Minibinder design against an IS110 family transposase

The target is an IS110 family transposase from Lactobacillaceae, and the sequence used may be a single domain of it. The site is a mostly helical surface of aromatic and aliphatic side chains with charged residues nearby. A 66-residue minibinder meets it with its first and third helices. All structures and outcomes here are computed predictions, and none is a laboratory measurement.

Target sequence: MNLYLGIDVGKNKLDFCALDSDQRCCFQGETTNDLNGAIKIKQTVLTETQTHHYEKITAGMEATSVYNFHPMTFLAEDSELQALGLSVITINPYTSHHFSQLFNDGKTDAIDAKQLADLLRVETTRNLQSNF

Starting binder: SRQERLYPLFKQIEDIVEEMMTEGFSEEKYARALDVLEELSKLPSSRISVRVLREFLEQLRSIAAQ

Co-folded model of the target and the binder:
């Protein structure tokens, strides 16, 4: 069983959603894009891992703006999350755009946190590599 | 803590990039962003973030040169 954490990064807000390997929503929420917000995401992951065992935890966000560098670095370099085996990847905006179009009837230009988590799940499960 | 030292440096870089977006790119703003990046590089476990953020800043400079 794996956990896939999608993070939709804005200037002042982080939206997050975690899906497991069976596409069940384990948690979701929103927080500020600052130190306290990154801590909240960390604590949410830690709380989830107290009740469920995950072999792998993957967090992902789009590589679209300067606003993702702090939350990305925070999650990637946190020692407690590293001990849980959490890894952080960046998602190519072209890949996330195509994924959003497939599941939103092509009407939405933005991918949300749940769709990011589902993209991470699909790529890991099907070993899919996006080179569009 | 290390996280408490890292966050303000990322915030400074964000603010400089916003200045570039609202006032336009300049070599002075780019140099200020590189100074903040140098401070970030002095902190442990920041090497990946420094490399990726430097590449981002270089792309902004390259776009402005077109």
């Amino acid at each position: 069983m794996n956990l896939y954490l999608g993070i939709d990064v804005g200037k002042n807000k982080l939206d997050f959603c975690a899906l497991d390997s069976d596409q069940r929503c384990c948690f979701q929420g929103e927080t500020t894009n600052d130190l306290n917000g990154a801590i909240k995401i960390k604590q949410t992951v830690l709380t989830e891992t107290q009740t469920h065992h995950y072999e792998k935890i993957t967090a992902g966000m789009e590589a679209t703006s300067v606003y993702n560098f702090h939350p990305m670095t925070f999650l990637a370099e946190d020692s407690e999350l590293q001990a849980l085996g959490l890894s952080v990847i960046t998602i190519n905006p072209y890949t996330s755009h195509h994924f959003s179009q497939l599941f939103n009837d092509g009407k939405t230009d933005a991918i949300d946190a749940k769709q990011l988590a589902d993209l991470l799940r699909v790529e890991t499960t099907r070993n899919l590599q996006s080179n569009f | 803590s290390r996280q408490e030292r890292l966050y303000p440096l990322f915030k400074q870089i964000e603010d400089i990039v916003e200045e570039m977006m609202t006032e336009g790119f300049s070599e002075e703003k780019y140099a200020r962003a590189l100074d903040v990046l140098e401070e970030l590089s002095k902190l442990p476990s920041s090497r990946i973030s420094v490399r990726v953020l430097r590449e981002f800043l270089e792309q902004l400079r390259s776009i402005a040169a077109q």

The starting design is the current lead, and the first variant changes its Glu18 to Arg, Ser46 to Lys and Leu53 to Gln. Glu18 forms a salt bridge with target Lys11 and a hydrogen bond with Tyr67, Ser46 grazes target Glu77, and Leu53 rests on target Phe69. In the prediction, the set seems to hurt binding severely. No reliable pose emerges. Repulsion from Lys11 or a polar group against Phe69 could be responsible.

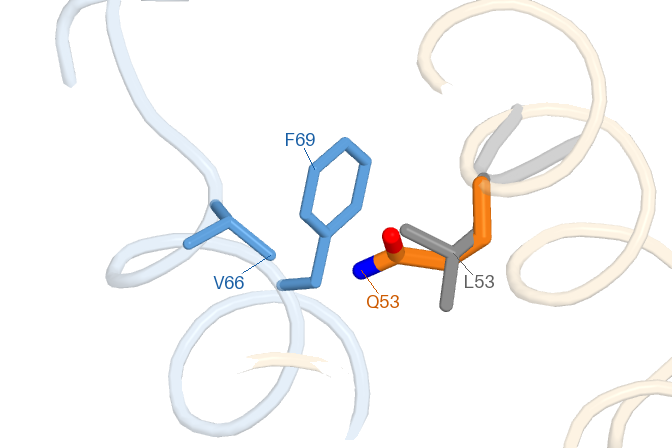
Leu53 to Gln is overlaid on the earlier pose, with the old side chain gray, the new one orange, and target Val66 and Phe69 blue. Each close-up shows one of several predicted models, with close polar atoms joined by dashes; only those that persist from model to model count as bonds in the text.

The next variant combines Leu6 to Ile, Ser45 to Ile, Val52 to Leu and Leu53 to Arg. Leu6 and Ser45 only brush target Glu77, while Val52 and Leu53 lie against target Phe69. Under these substitutions, predicted affinity goes down sharply. The binder cannot be placed with confidence, possibly because a charge suits the Phe69 ring poorly.

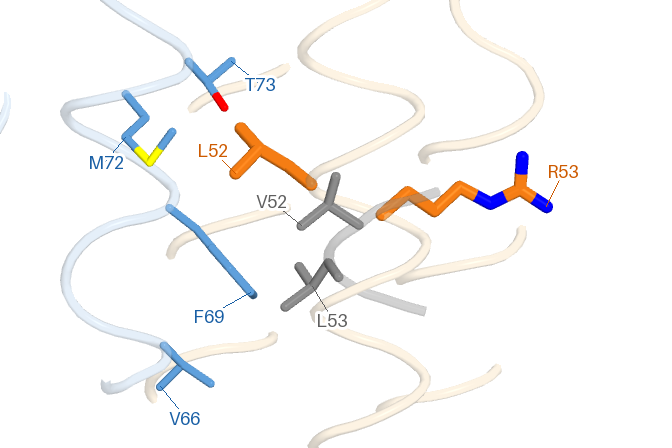
Val52 to Leu and Leu53 to Arg appear with target Val66, Phe69, Met72 and Thr73.

Another changes Arg2 to Leu, Tyr7 to Met, Ile13 to Met and Phe56 to Arg. Arg2 hydrogen-bonds to the backbone of target Glu77, and Tyr7 sits against target Asp34, Leu35 and His70. Ile13 skims target Val66, and Phe56 covers both Val66 and Phe69. Binding-wise, the variant is predicted to be badly impaired. Its pose is uncertain, and the loss of two aromatic side chains is a plausible cause.

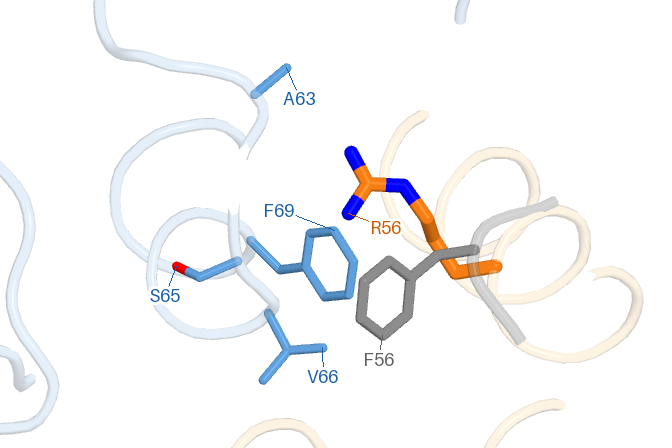
Phe56 to Arg appears with target Ser65, Val66 and Phe69.

Glu55 to Gln alters a third-helix residue with no lasting target contact. This variant's modelled affinity probably stays level with the current lead. Gln55 also stays clear of the target, which may be why the charge matters little. The starting design is retained.

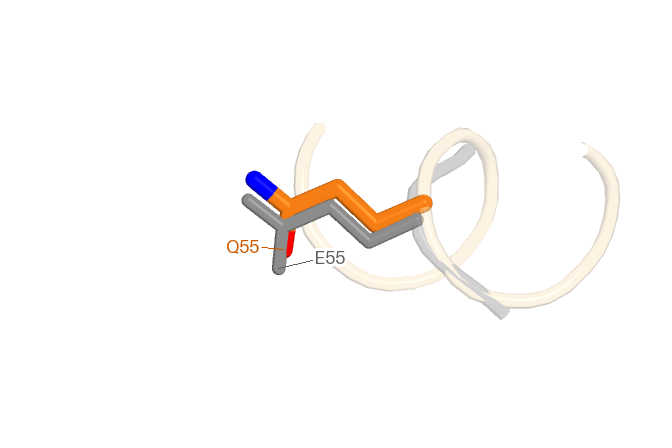
Glu55 to Gln is shown with no target residue near enough to draw.

Arg2 to Leu, Gln3 to Lys and Phe10 to Met all fall in the first helix. Arg2 bonds to the backbone of target Glu77, Gln3 leans on target Phe74, and Phe10 nestles among target Phe69, His70 and Thr73. Together they seem to hurt predicted binding greatly. No dependable pose results. Flexible methionine may replace the ring poorly, though its effect is not isolated.

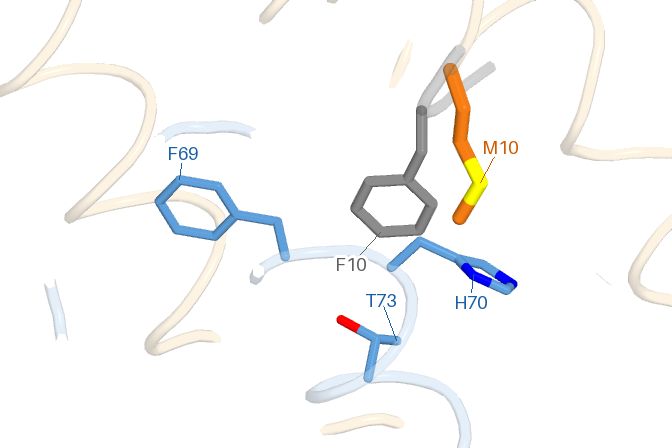
Phe10 to Met is overlaid on the earlier pose beside target Phe69, His70 and Thr73.

Tyr7 to His changes only the ring lying against target Asp34, Leu35 and His70. Under this substitution, computed affinity goes down steeply. The binder has no trustworthy placement, which suggests that this patch needs a larger, less polar ring than histidine offers.

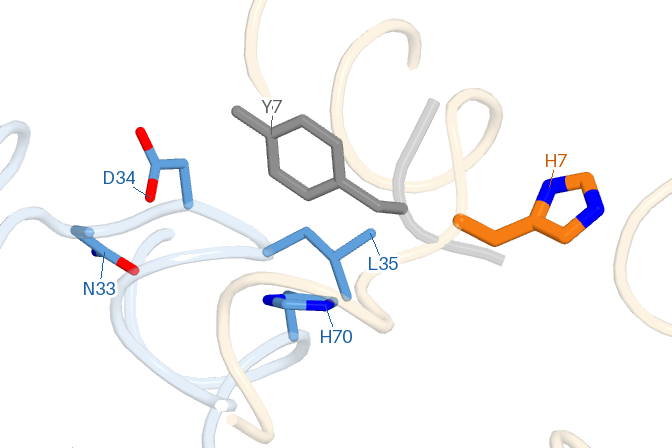
Tyr7 to His is overlaid on the earlier pose beside target Asp34, Leu35 and His70.

Glu18 to Asp shortens the acid that engages target Lys11 and Tyr67. Binding-wise, the variant is predicted to be improved, and it becomes the current lead. Asp18 keeps the salt bridge, the hydrogen bond and the packing against Tyr67, but no longer lies along Lys11. These contacts do not explain the gain.

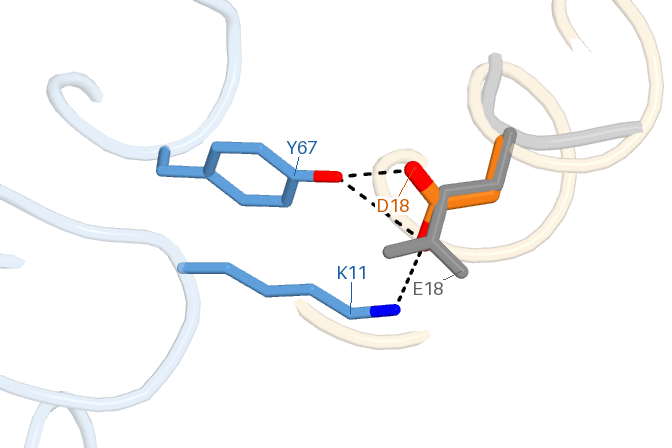
Glu18 to Asp appears with target Lys11 and Tyr67.

Leu6 to Arg replaces a first-helix residue that hardly reaches target Glu77. The substitution seems to help predicted binding and is carried forward. Arg6 forms a salt bridge with Glu77 and both touches and hydrogen-bonds to target Thr73. Binder Ile48 and Ser49 also reach Glu77, and Val52 meets target Met72, although Phe10 leaves Thr73. Pairing the target's acid with a positive charge is the likely benefit.

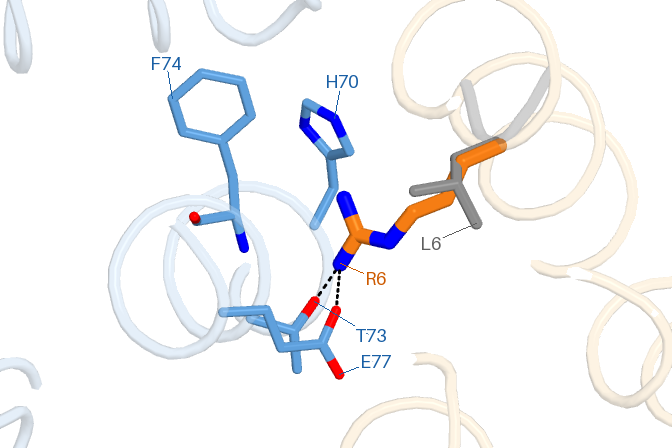
Leu6 to Arg appears with target Thr73 and Glu77, the old binder overlaid on the new pose.

The following variant makes Pro44 to Val in the loop, with Ile48 to Gln, Val52 to Ile and Glu55 to Gln in the third helix. Pro44 and Glu55 have no stable contacts, Ile48 touches target Glu77 and Phe132, and Val52 touches target Phe69 and Met72. Its modelled affinity probably rises above the current lead, and all four substitutions are kept. Val44 settles against target Thr73 and Glu77, Ile52 stays on Phe69, and neither glutamine holds a contact. Binder Phe10 regains Thr73 as Arg6 loses it. The new loop packing may contribute, but no single substitution can take the credit.

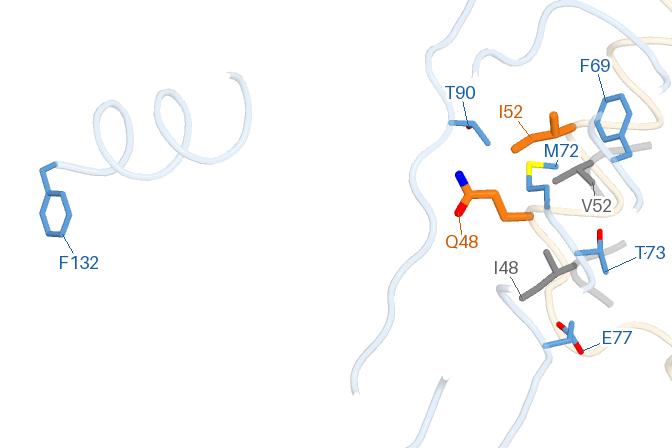
Val52 to Ile and Ile48 to Gln appear with target Phe69, Met72, Glu77 and Phe132.

Arg6 to Lys, Ile13 to Leu and Leu53 to Tyr come together. Arg6 pairs with and lies against target Glu77, Ile13 grazes target Val66, and Leu53 rests on target Phe69. Under these changes, expected affinity goes down a long way. Lys6 keeps the salt bridge, Leu13 reaches Val66 and Phe69, and Tyr53 packs broadly and bonds to the backbone of target Ser65 and Phe69. However, the pose shifts, and binder Ile52 and Phe56 leave Phe69. The bulkier tyrosine may gain its contacts by displacing its neighbours.

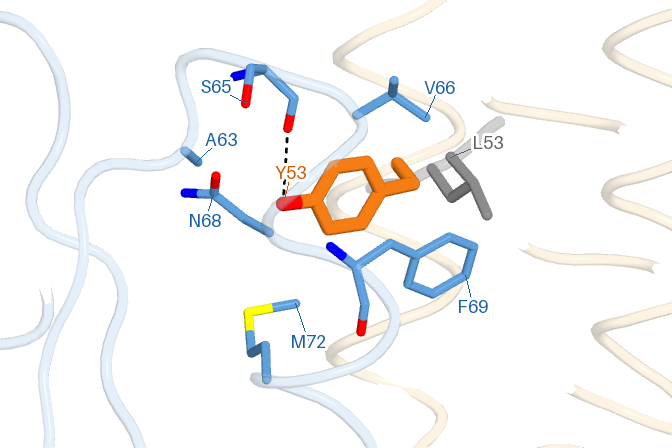
Leu53 to Tyr appears with target Ser65, Val66, Asn68, Phe69 and Met72.

Ser49 to Ala removes a third-helix hydroxyl from a residue that just brushes target Thr73. Binding-wise, the variant is predicted to be unchanged, and it is not adopted. Ala49 touches Thr73 just as lightly, and the loss of a hydrogen bond from binder Ser45 to target Glu77 appears tolerable.

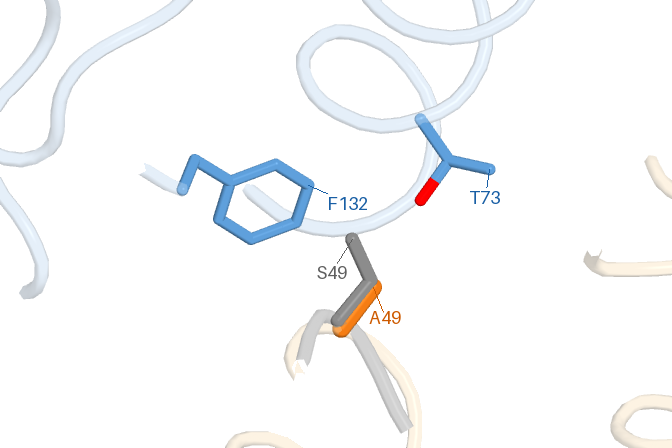
Ser49 to Ala appears with target Thr73 and Phe132.

Phe56 to Pro replaces the ring covering target Ser65, Val66 and Phe69. This seems to hurt binding in the prediction. Pro56 retains only Phe69, and new contacts from binder Gln48 and Ile52 apparently do not compensate. Reduced coverage is a likely cause, and proline may also strain the helix.

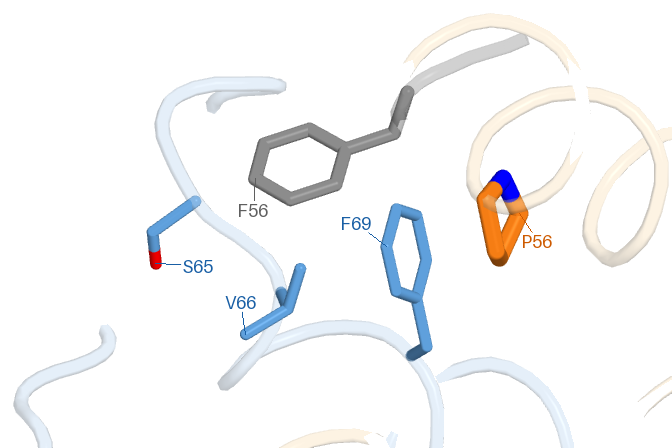
Phe56 to Pro appears with target Ser65, Val66 and Phe69.

Another variant joins Glu14 to Trp, Ile52 to Thr and Phe56 to Tyr. Glu14, in the first helix, lies on target Val66 and Tyr67, Ile52 on target Phe69, and Phe56 on target Ser65, Val66 and Phe69. Its computed affinity probably sinks below the current lead. Trp14 adds target Asn33 and His70, and Thr52 keeps Phe69, but Tyr56 holds only Val66. Poorer nonpolar cover of Phe69 may outweigh the added contacts.

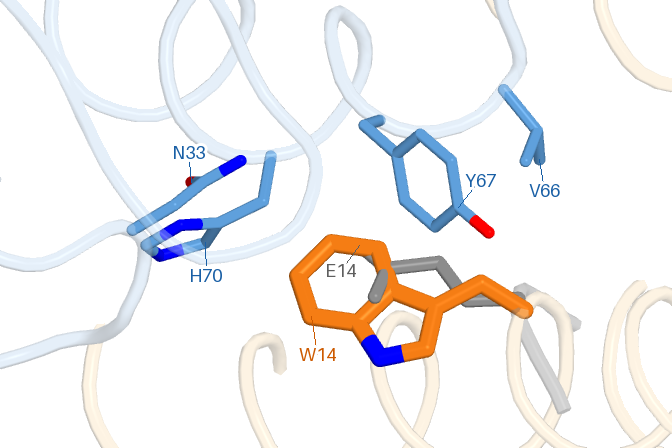
Glu14 to Trp appears with target Asn33, Val66, Tyr67 and His70.

Val44 to Arg changes the loop residue resting on target Thr73 and Glu77. Under this substitution, predicted affinity goes down heavily. Arg44 finds no stable partner, and Glu77 loses its salt bridge with binder Arg6 and its backbone hydrogen bonds with binder Ser45 and Ser46. A long, charged side chain here probably disrupts the arrangement around that acid.

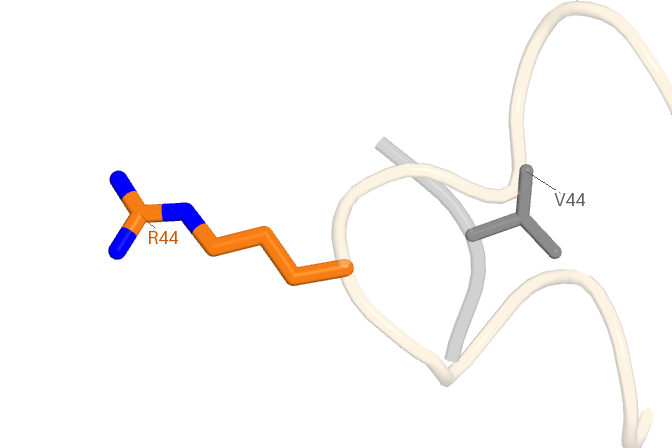
Val44 to Arg is shown with the old binder overlaid on the new pose and no target residue near enough to draw.

Asp18 to Gln neutralizes the residue paired with target Lys11 and bonded to Tyr67. In modelled binding the variant is essentially unchanged, so Asp18 stays. Gln18 keeps only the Tyr67 hydrogen bond, suggesting that the salt bridge is dispensable.

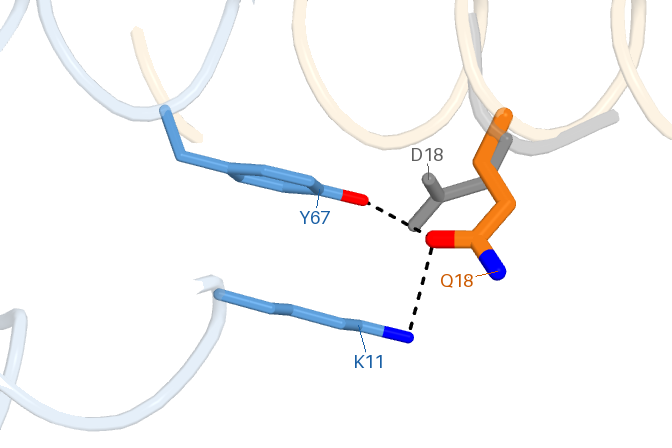
Asp18 to Gln appears with target Lys11 and Tyr67.

Glu23 to Gln, Ser45 to Thr and Gln59 to Tyr span the first helix, loop and third helix. Glu23 and Gln59 have no persistent contacts, while Ser45 hydrogen-bonds to target Glu77 through backbone and side chain. The variant's predicted affinity probably rises above the current lead, and it is adopted. Gln23 stays off the target, Thr45 preserves the bonds, and Tyr59 covers target Ser65, Val66 and Phe69 while bonding to the Val66 backbone. The pose shifts: binder Ser46 gains bonds to target Ala76 and Glu77, and Gln48 to target Leu86, while Ile52 and Leu53 leave Phe69 and Val44 leaves Thr73. The added ring plausibly helps, though it is not tested alone.

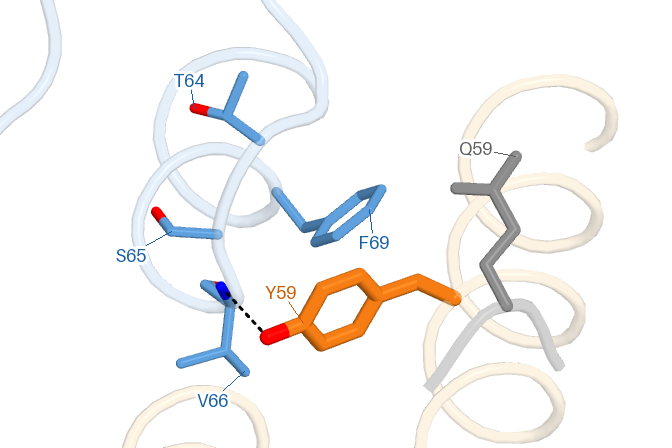
Gln59 to Tyr appears with target Ser65, Val66 and Phe69, the old binder overlaid on the new pose.

This variant is the best overall, with a confidently modelled interface and predicted binding far better than the starting design's.

Final binder: SRQERRYPLFKQIEDIVDEMMTQGFSEEKYARALDVLEELSKLVTSRQSVRILRQFLEYLRSIAAQ

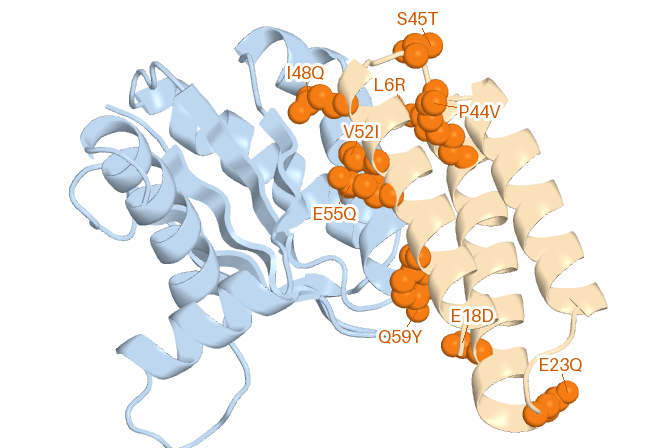
The final complex shows the target in pale blue, the binder in pale orange, and side chains that differ from the start as orange spheres.

The predictions favor aromatic cover of the target's nonpolar surface: binder Tyr7 on target Leu35 and His70, Phe10 on target Phe69, His70 and Thr73, and Phe56 and Tyr59 on target Val66 and Phe69. Single substitutions support Tyr7 and Phe56 most directly. Around target Glu77 they favor arginine at binder position 6, a compact residue such as valine at 44, and hydrogen-bonding loop residues at 45 and 46. Position 18 suits Asp or Gln bonded to target Tyr67. In the final pose, binder Gln48, Arg51 and Gln55 add hydrogen bonds along target Leu86 to Thr90, and Ile52 rests on target Met72 and Val88.

The predictions disfavor histidine at binder position 7, arginine at 44 and proline at 56. Polar, charged or bulkier residues at 53 also look risky, although that evidence comes only from combined substitutions.